Target, an endospore appendages core domain-containing protein from Bacillales: MCGGGCCPDRPFVSDEICGNFNTTEAAVPLTVYTKEATVFVSGTVSVFYDRGTDATITATVTDSAGVTTALTIPQGNTISQTFDDIASLSIDTAAATGKYCLTLHYQT

Starting binder, an antibody Fv: VH: QVQLVQSGAEVKKPGASVKVSCKAFGYTFTDYNIHWVRQAPGQGLEWVGWIIPYTGRTNYAQKFQGRVTMTRDTSISTAYMELSRLRSDDTAVYYCARLNIYPLALDIWGQGTMVTVSS VL: DIQMTQSPSSVSASVGDRVTIACRASESAGYRLNWYQQRPGKAPQLLIYAAARLQSGVPSRFSGSGSGTDFTLTINSLQPEDFATYYCQQSPTYPWTFGGGTKLEIK

A model of the two together, with the target as the first chain:
């Protein structure tokens, strides 16, 4: 009865967001993604470090509670990580170029 | 416009409990986390913990584990902090503050609630 | 836990002076350091976030700098309303921790 008729399904949304980043001396931390405030978003974050002065760069994923996770990306490489709570993504290292992608899942 | 308004000052005896309220105005209460920070007279700021109003999830500094409970009522946009088994060194001003994720900082603070614990 | 060491604990200065306040973290905070201003009898107010970015409405005489473990707050051309206590606060790691504060007194 209740299991058969009282709770309509909520639609799931899957988004892919990709972009380039280019951090100059004045651009860090560069926030490249911020979620809508009222939804919880899970998914996979990928960051590619193309060119820059440092051997590695740092990207930071911040969750809804403000907890940060640092991704360390060696030049010429992509680092990907899946999170159950994503609120923002930033590139925290100056003088670097690359790409980022987020594959996101949430309910409306 | 955007503000947090806290309940009034409290005087308590050792061993009692206190519950401080923090009502949000001018923004969507469930969109931002609420942190509690205290300040003993003449002293610096000490982080107590946070609550996510949307889910009710909490995180407390180790020092307060077992004595603090943070709750909220989303229907009246109000957060609460209850501290039990009060001691004289709990005498402080207790602030609620709103976390803004974008700057990752406490961008709006309540006026503070003085809690005095004396025999 | 990241410990925040703030110096000096107090400073006296005259209107028009430049004042610099230091904050040191026991572990790297990257750029994730905030500064708060607390006037006597008032709640703290956010002054600077992400080490160097001014909160809306903050006068340009305030500036922040640093990354990693060493951070500074600078007040150029000190004004009478700048009499307050200043706190740094690291935000990458819970528990969030504040510096011990720097009390700025106007001569």
């Amino acid at each position: 009865m209740c299991g058969g008729g009282c709770c309509p399904d909520r639609p799931f949304v899957s988004d892919e967001i990709c972009g380039n980043f280019n951090t100059t001396e004045a651009a860090v931390p560069l926030t490249v993604y911020t979620k809508e405030a009222t939804v919880f978003v899970s998914g996979t974050v990928s960051v590619f470090y193309d060119r820059g002065t440092d051997a590695t760069i740092t990207a930071t994923v911040t969750d809804s509670a403000g907890v940060t996770t640092a991704l360390t990306i060696p030049q010429g490489n992509t680092i990907s990580q899946t999170f159950d709570d994503i609120a923002s993504l930033s590139i925290d290292t100056a003088a670097a170029t690359g790409k980022y992608c987020l594959t996101l899942h949430y309910q409306t | 416009q955007v503000q947090l308004v806290q309940s009034g000052a409290e005087v308590k005896k050792p061993g009692a409990s206190v519950k401080v309220s923090c009502k949000a105005f001018g923004y969507t209460f469930t969109d931002y986390n609420i942190h509690w920070v205290r300040q003993a007279p003449g002293q610096g700021l000490e982080w107590v913990g946070w609550i996510i109003p949307y889910t009710g999830r909490t995180n407390y500094a180790q020092k307060f584990q077992g004595r603090v409970t943070m709750t909220r009522d989303t229907s009246i946009s109000t957060a609460y902090m209850e501290l039990s088994r009060l001691r004289s060194d709990d005498t402080a001003v207790y602030y609620c503050a709103r976390l803004n994720i974008y700057p990752l900082a406490l961008d709006i603070w309540g006026q503070g609630t003085m809690v005095t614990v004396s025999s | 836990d990241i410990q925040m060491t703030q110096s000096p604990s107090s400073v006296s200065a005259s209107v028009g002076d430049r004042v610099t306040i230091a904050c040191r973290a026991s572990e790297s905070a990257g750029y994730r350091l905030n500064w708060y201003q607390q006037r006597p009898g008032k709640a703290p107010q956010l002054l600077i976030y992400a080490a160097a970015r001014l909160q809306s409405g903050v006068p340009s005489r305030f500036s922040g700098s640093g990354s990693g473990t060493d951070f500074t707050l600078t007040i150029n051309s000190l004004q009478p309303e700048d009499f307050a206590t200043y706190y740094c606060q690291q935000s990458p790691t819970y528990p969030w921790t504040f510096g011990g504060g720097t009390k700025l007194e106007i001569k």

The site combines strands and loops of the target. Initially, the heavy chain (VH) meets target Ala37, Phe40 and the Ser64 to Gly66 stretch, while the light chain (VL) reaches target Pro29, Ala65 to Thr68, Ser90 and Asp92. Numbering is sequential along each chain.

All structures and binding outcomes here are computed predictions, not measurements. Each mutant is built on and compared with the baseline, the best design so far.

If VL A29V + VL R32Y were made, would predicted binding suffer?

Result: No, it would hold about steady, and the baseline stays. VL Arg32 rests against target Pro29, hydrogen-bonds to Ser90 and forms a salt bridge with Asp92. Tyrosine keeps these partners, trading the salt bridge for a hydrogen bond and added packing against target Thr60 and Asp92. Neither residue at VL 29 makes lasting target contact.

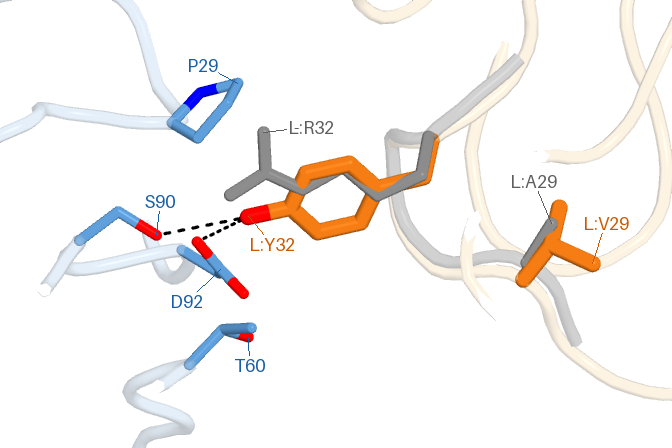
VL R32Y + VL A29V, with old side chains in gray, new ones in orange, and target Pro29, Thr60, Ser90 and Asp92 in blue. The close-ups each come from a single predicted structure, whose polar contacts are dashed; the description keeps to bonds found in a majority of the models.

Weaker or stronger in prediction: the binder with VH D31W + VH N33Y?

Result: Much weaker. In the baseline, VH Asp31 lies against target Ala37 and VH Asn33 hydrogen-bonds to the backbone of target Ser64. The mutant cannot be placed reliably on the target. The aromatic rings may crowd this patch, though neither mutation can be blamed alone.

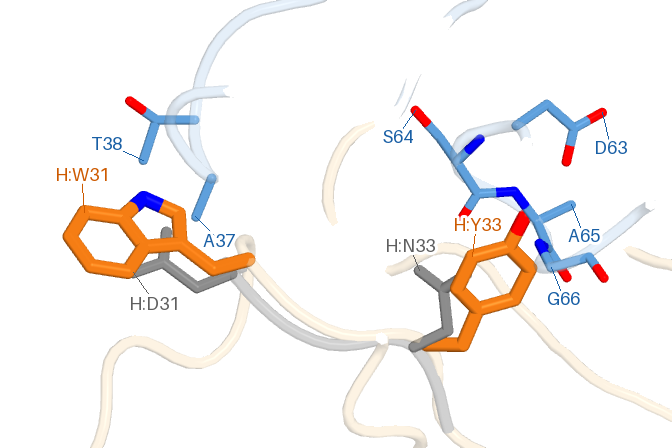
VH D31W + VH N33Y laid onto the baseline pose, near target Ala37, Thr38, Ser64 and Ala65.

Any predicted binding penalty from VH P103Q + VL R32Y?

Result: None; it's a large bonus, and both mutations enter the baseline. VL Tyr32 again replaces the salt bridge with broader packing, covering target Pro29, Thr60 and Asp92 and hydrogen-bonding to Ser90 and Asp92. VH 103 has no consistent target contact before or after, but removing proline may let CDR-H3 settle differently. Since R32Y brings no gain alongside A29V, tyrosine alone cannot take the credit.

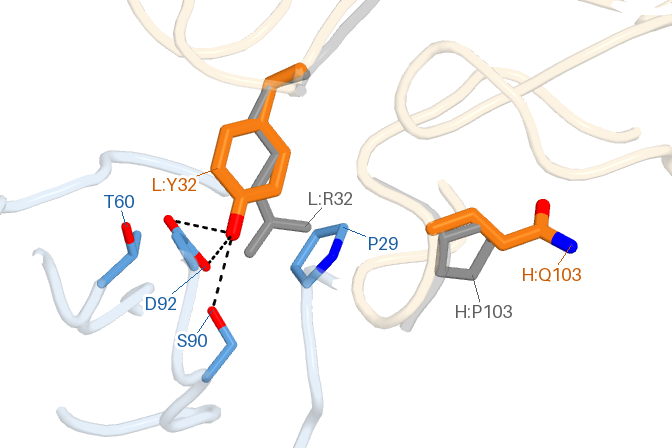
VL R32Y + VH P103Q, with target Pro29, Thr60, Ser90 and Asp92.

If VL A29V + VL W96Y were made, would modelled binding suffer?

Result: Yes, it would. Neither position steadily touches the target in either design, yet VH Ile101 loses its packing against target Thr62. This suggests an indirect effect on how the binding loops are supported.

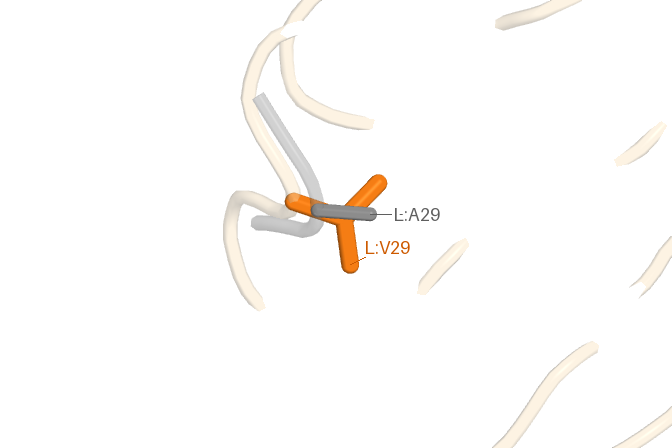
VL A29V, with no target residue close enough to draw.

Is the binder with VH L104T predicted to be weaker or stronger?

Result: Much weaker. VH Leu104 nestles against target Thr62 and Gly66, and with threonine no dependable binding position emerges. Glycine leaves the target backbone open to close packing, and the shorter, more polar threonine probably cannot cover that surface as leucine does.

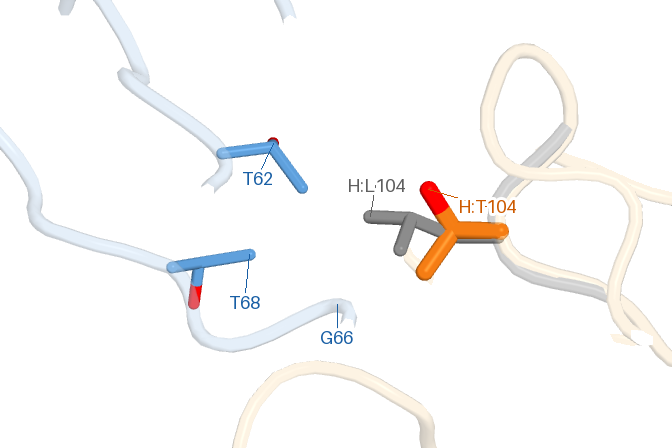
VH L104T laid onto the baseline pose, with target Thr62, Gly66 and Thr68.

Any computed binding penalty from VH N33S?

Result: Yes, a large one. Serine only grazes target Ser64 and Ala65, apparently too short to keep asparagine's hydrogen bond to the Ser64 backbone. VL Arg53 also loses its bond to the target Ala27 backbone and its packing against Pro29, so VH Asn33 may help seat the whole Fv.

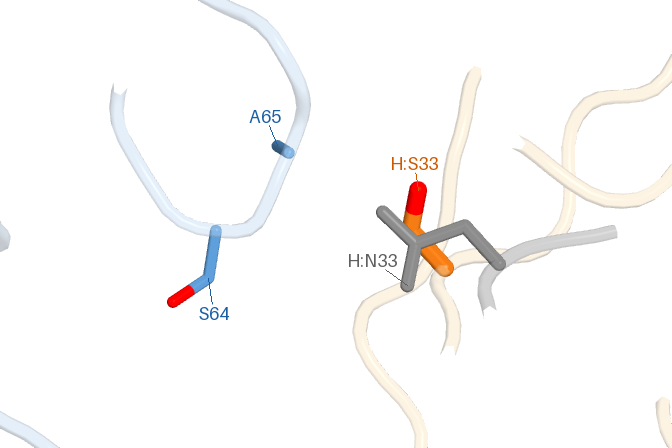
VH N33S beside target Ser64 and Ala65.

If VH Y54F + VH I101Y were made, would predicted binding suffer?

Result: Yes, severely. Baseline VH Tyr54 just brushes target Thr38, while VH Ile101 sits against target Thr62. The mutant's placement is uncertain. A ring at VH 101 may be too bulky, but the lost hydroxyl at VH 54 could also matter.

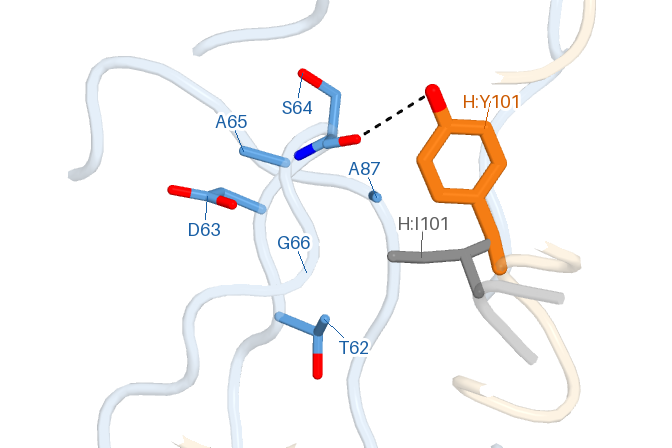
VH I101Y, with target Thr62 to Gly66 and Ala87.

Weaker or stronger, as modelled: the binder with VH Y54T + VL Y32K?

Result: Much weaker, with no trustworthy arrangement of the complex. Lysine could in principle pair with target Asp92, but it lacks the ring that VL Tyr32 spreads over target Pro29 and Thr60. Shortening VH Tyr54, which skims target Thr38, may share the blame.

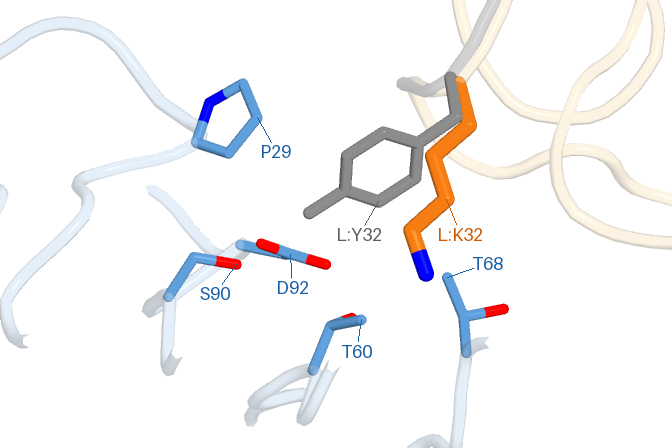
VL Y32K laid onto the baseline pose, near target Pro29, Thr60, Ser90 and Asp92.

Any expected binding penalty from VH D31I + VH N33L?

Result: Yes, a heavy one. VH Ile31 keeps the contact with target Ala37, while VH Leu33 exchanges the hydrogen bond to target Ser64 for packing against Ala65. Leucine is close to asparagine in size, but its side chain cannot hydrogen-bond. Together with N33S, this points to the lost bond as the likelier cause.

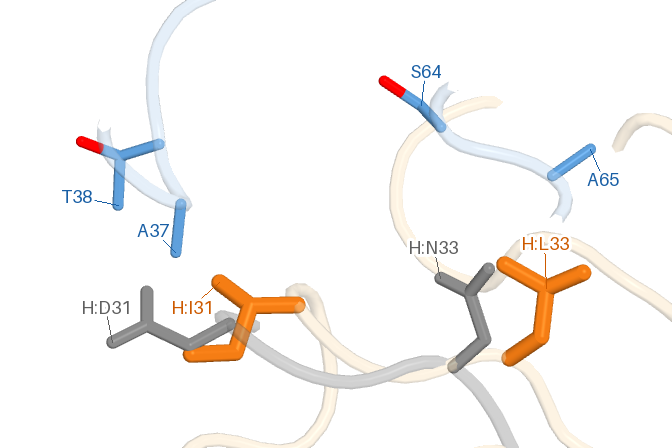
VH D31I + VH N33L, with target Ala37, Thr38, Ser64 and Ala65.

If VH Y54S + VH L99R were made, would computed binding suffer?

Result: Yes, greatly. VH Tyr54 lightly touches target Thr38, as VH Leu99 does target Ala65 and Gly66, and the mutant finds no convincing fit. Arginine may bury a charge against this small, uncharged patch, although the missing tyrosine ring is another candidate.

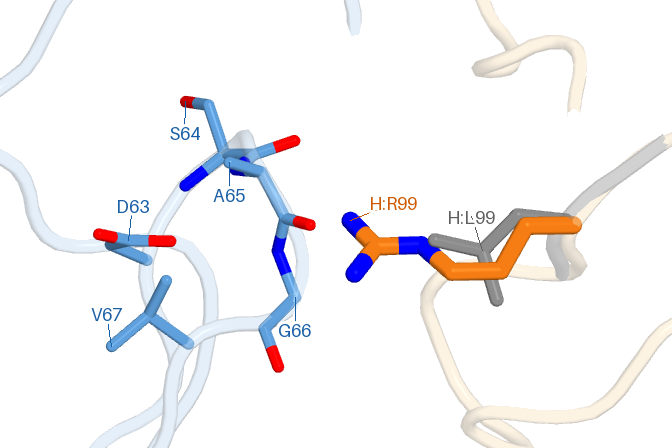
VH L99R laid onto the baseline pose, with target Asp63 to Val67.

Weaker or stronger in prediction: the binder with VL P92L?

Result: Much stronger, and it becomes the baseline. The backbone at VL 92 hydrogen-bonds to target Thr68 with either residue, and VL Ala50 loses its contact with target Pro29, so the contacts do not explain the gain. Replacing the rigid proline may let CDR-L3 adopt a better shape.

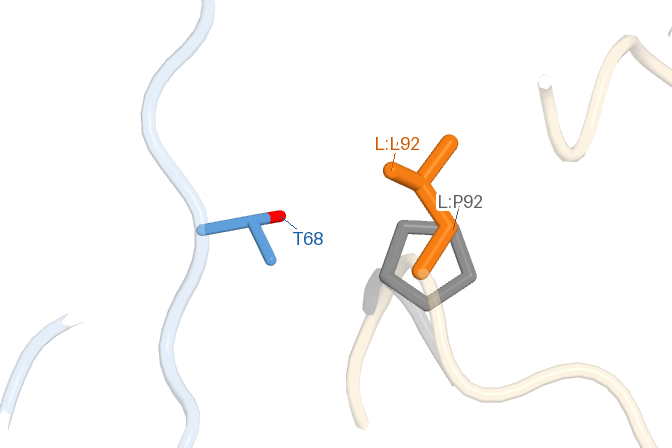
VL P92L beside target Thr68.

Any predicted binding penalty from VH D31N + VL L92A?

Result: Yes, a penalty. VH 31 moves from grazing target Thr38 to resting against Ala37, and VL Ala92 retains the backbone bond to target Thr68. Leucine's bulk may support its loop beyond simply replacing proline, but the charge lost at VH 31 could be responsible instead.

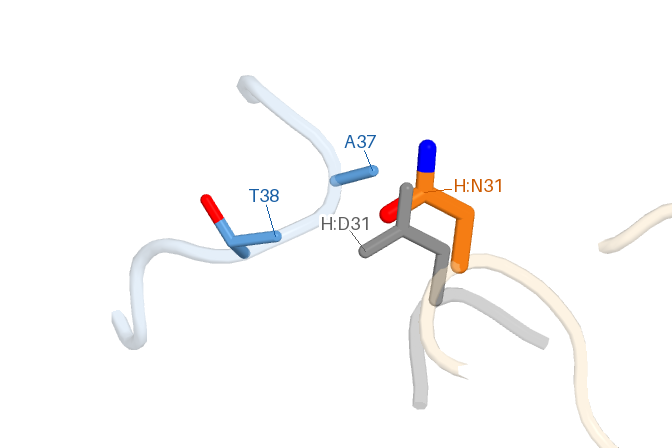
VH D31N, with target Ala37 and Thr38.

If VL Y94A were made, would modelled binding suffer?

Result: Yes, badly. VL Tyr94 hydrogen-bonds to the target Ala65 backbone and lies across Gly66 and Val67. Alanine keeps none of this, and VH Ile101 also comes away from target Thr62. A flat ring tipped with a hydroxyl seems well suited to this stretch of accessible backbone.

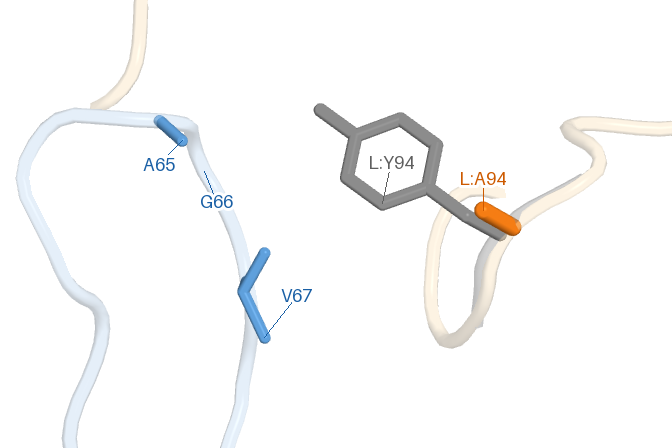
VL Y94A, with target Ala65, Gly66 and Val67.

Is the binder with VH Y102Q expected to be weaker or stronger?

Result: Neither, so the baseline stays. VH Tyr102 leans on target Thr34 and Ser88 and hydrogen-bonds to the Lys35 backbone. Glutamine keeps only the Thr34 contact, which suggests that the others contribute little.

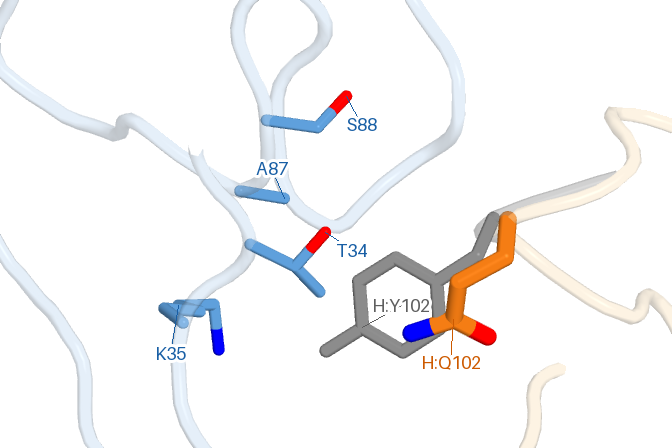
VH Y102Q, with target Thr34, Lys35, Ala87 and Ser88.

Any computed binding penalty from VH Y102A + VL R53K?

Result: Essentially none, and no bonus either, so neither mutation is kept. VH Ala102 gives up tyrosine's contacts and merely brushes target Thr31 and Thr34. VL Lys53 preserves arginine's packing and backbone bond at target Pro29, but rests against Ala27 instead of bonding to it. VL Ala50 regains contact with target Pro29, which may offset some of the losses.

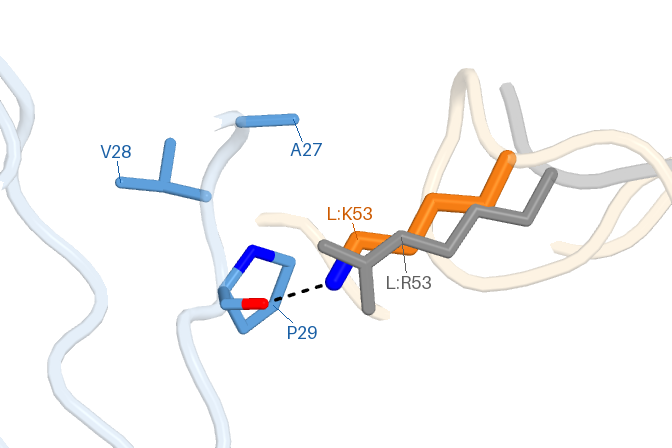
VL R53K, with target Ala27, Val28 and Pro29.

The best design carries VH P103Q + VL R32Y + VL P92L and is predicted to bind far better than the start, with a confidently modelled interface: VH: QVQLVQSGAEVKKPGASVKVSCKAFGYTFTDYNIHWVRQAPGQGLEWVGWIIPYTGRTNYAQKFQGRVTMTRDTSISTAYMELSRLRSDDTAVYYCARLNIYQLALDIWGQGTMVTVSS VL: DIQMTQSPSSVSASVGDRVTIACRASESAGYYLNWYQQRPGKAPQLLIYAAARLQSGVPSRFSGSGSGTDFTLTINSLQPEDFATYYCQQSLTYPWTFGGGTKLEIK

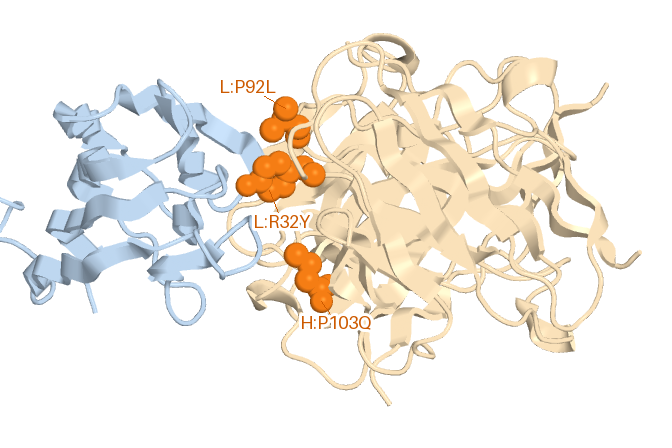
The final complex, with the target pale blue, the binder pale orange and the side chains that differ from the start as orange spheres.

The predictions favor a close grip on target Thr62 to Thr68. Single mutations give the clearest support to an amide at VH 33 that reaches the target Ser64 backbone, a hydrophobic leucine at VH 104 over target Thr62 and Gly66, and a tyrosine at VL 94 along target Ala65 to Val67. They also favor leucine over proline at VL 92. Tyrosine at VL 32, facing target Pro29, Ser90 and Asp92, is favored together with glutamine at VH 103. VH 102 tolerates smaller side chains, and VL 53 accepts lysine, at least alongside VH Ala102.

The predictions argue against shortening VH Asn33, VH Leu104 or VL Tyr94. With less certainty, because these mutations come in pairs, they also disfavor aromatic or hydrophobic residues at VH 31 and 33, replacement of VH Tyr54, arginine at VH 99, tyrosine at VH 101, lysine at VL 32, and VL A29V + VL W96Y.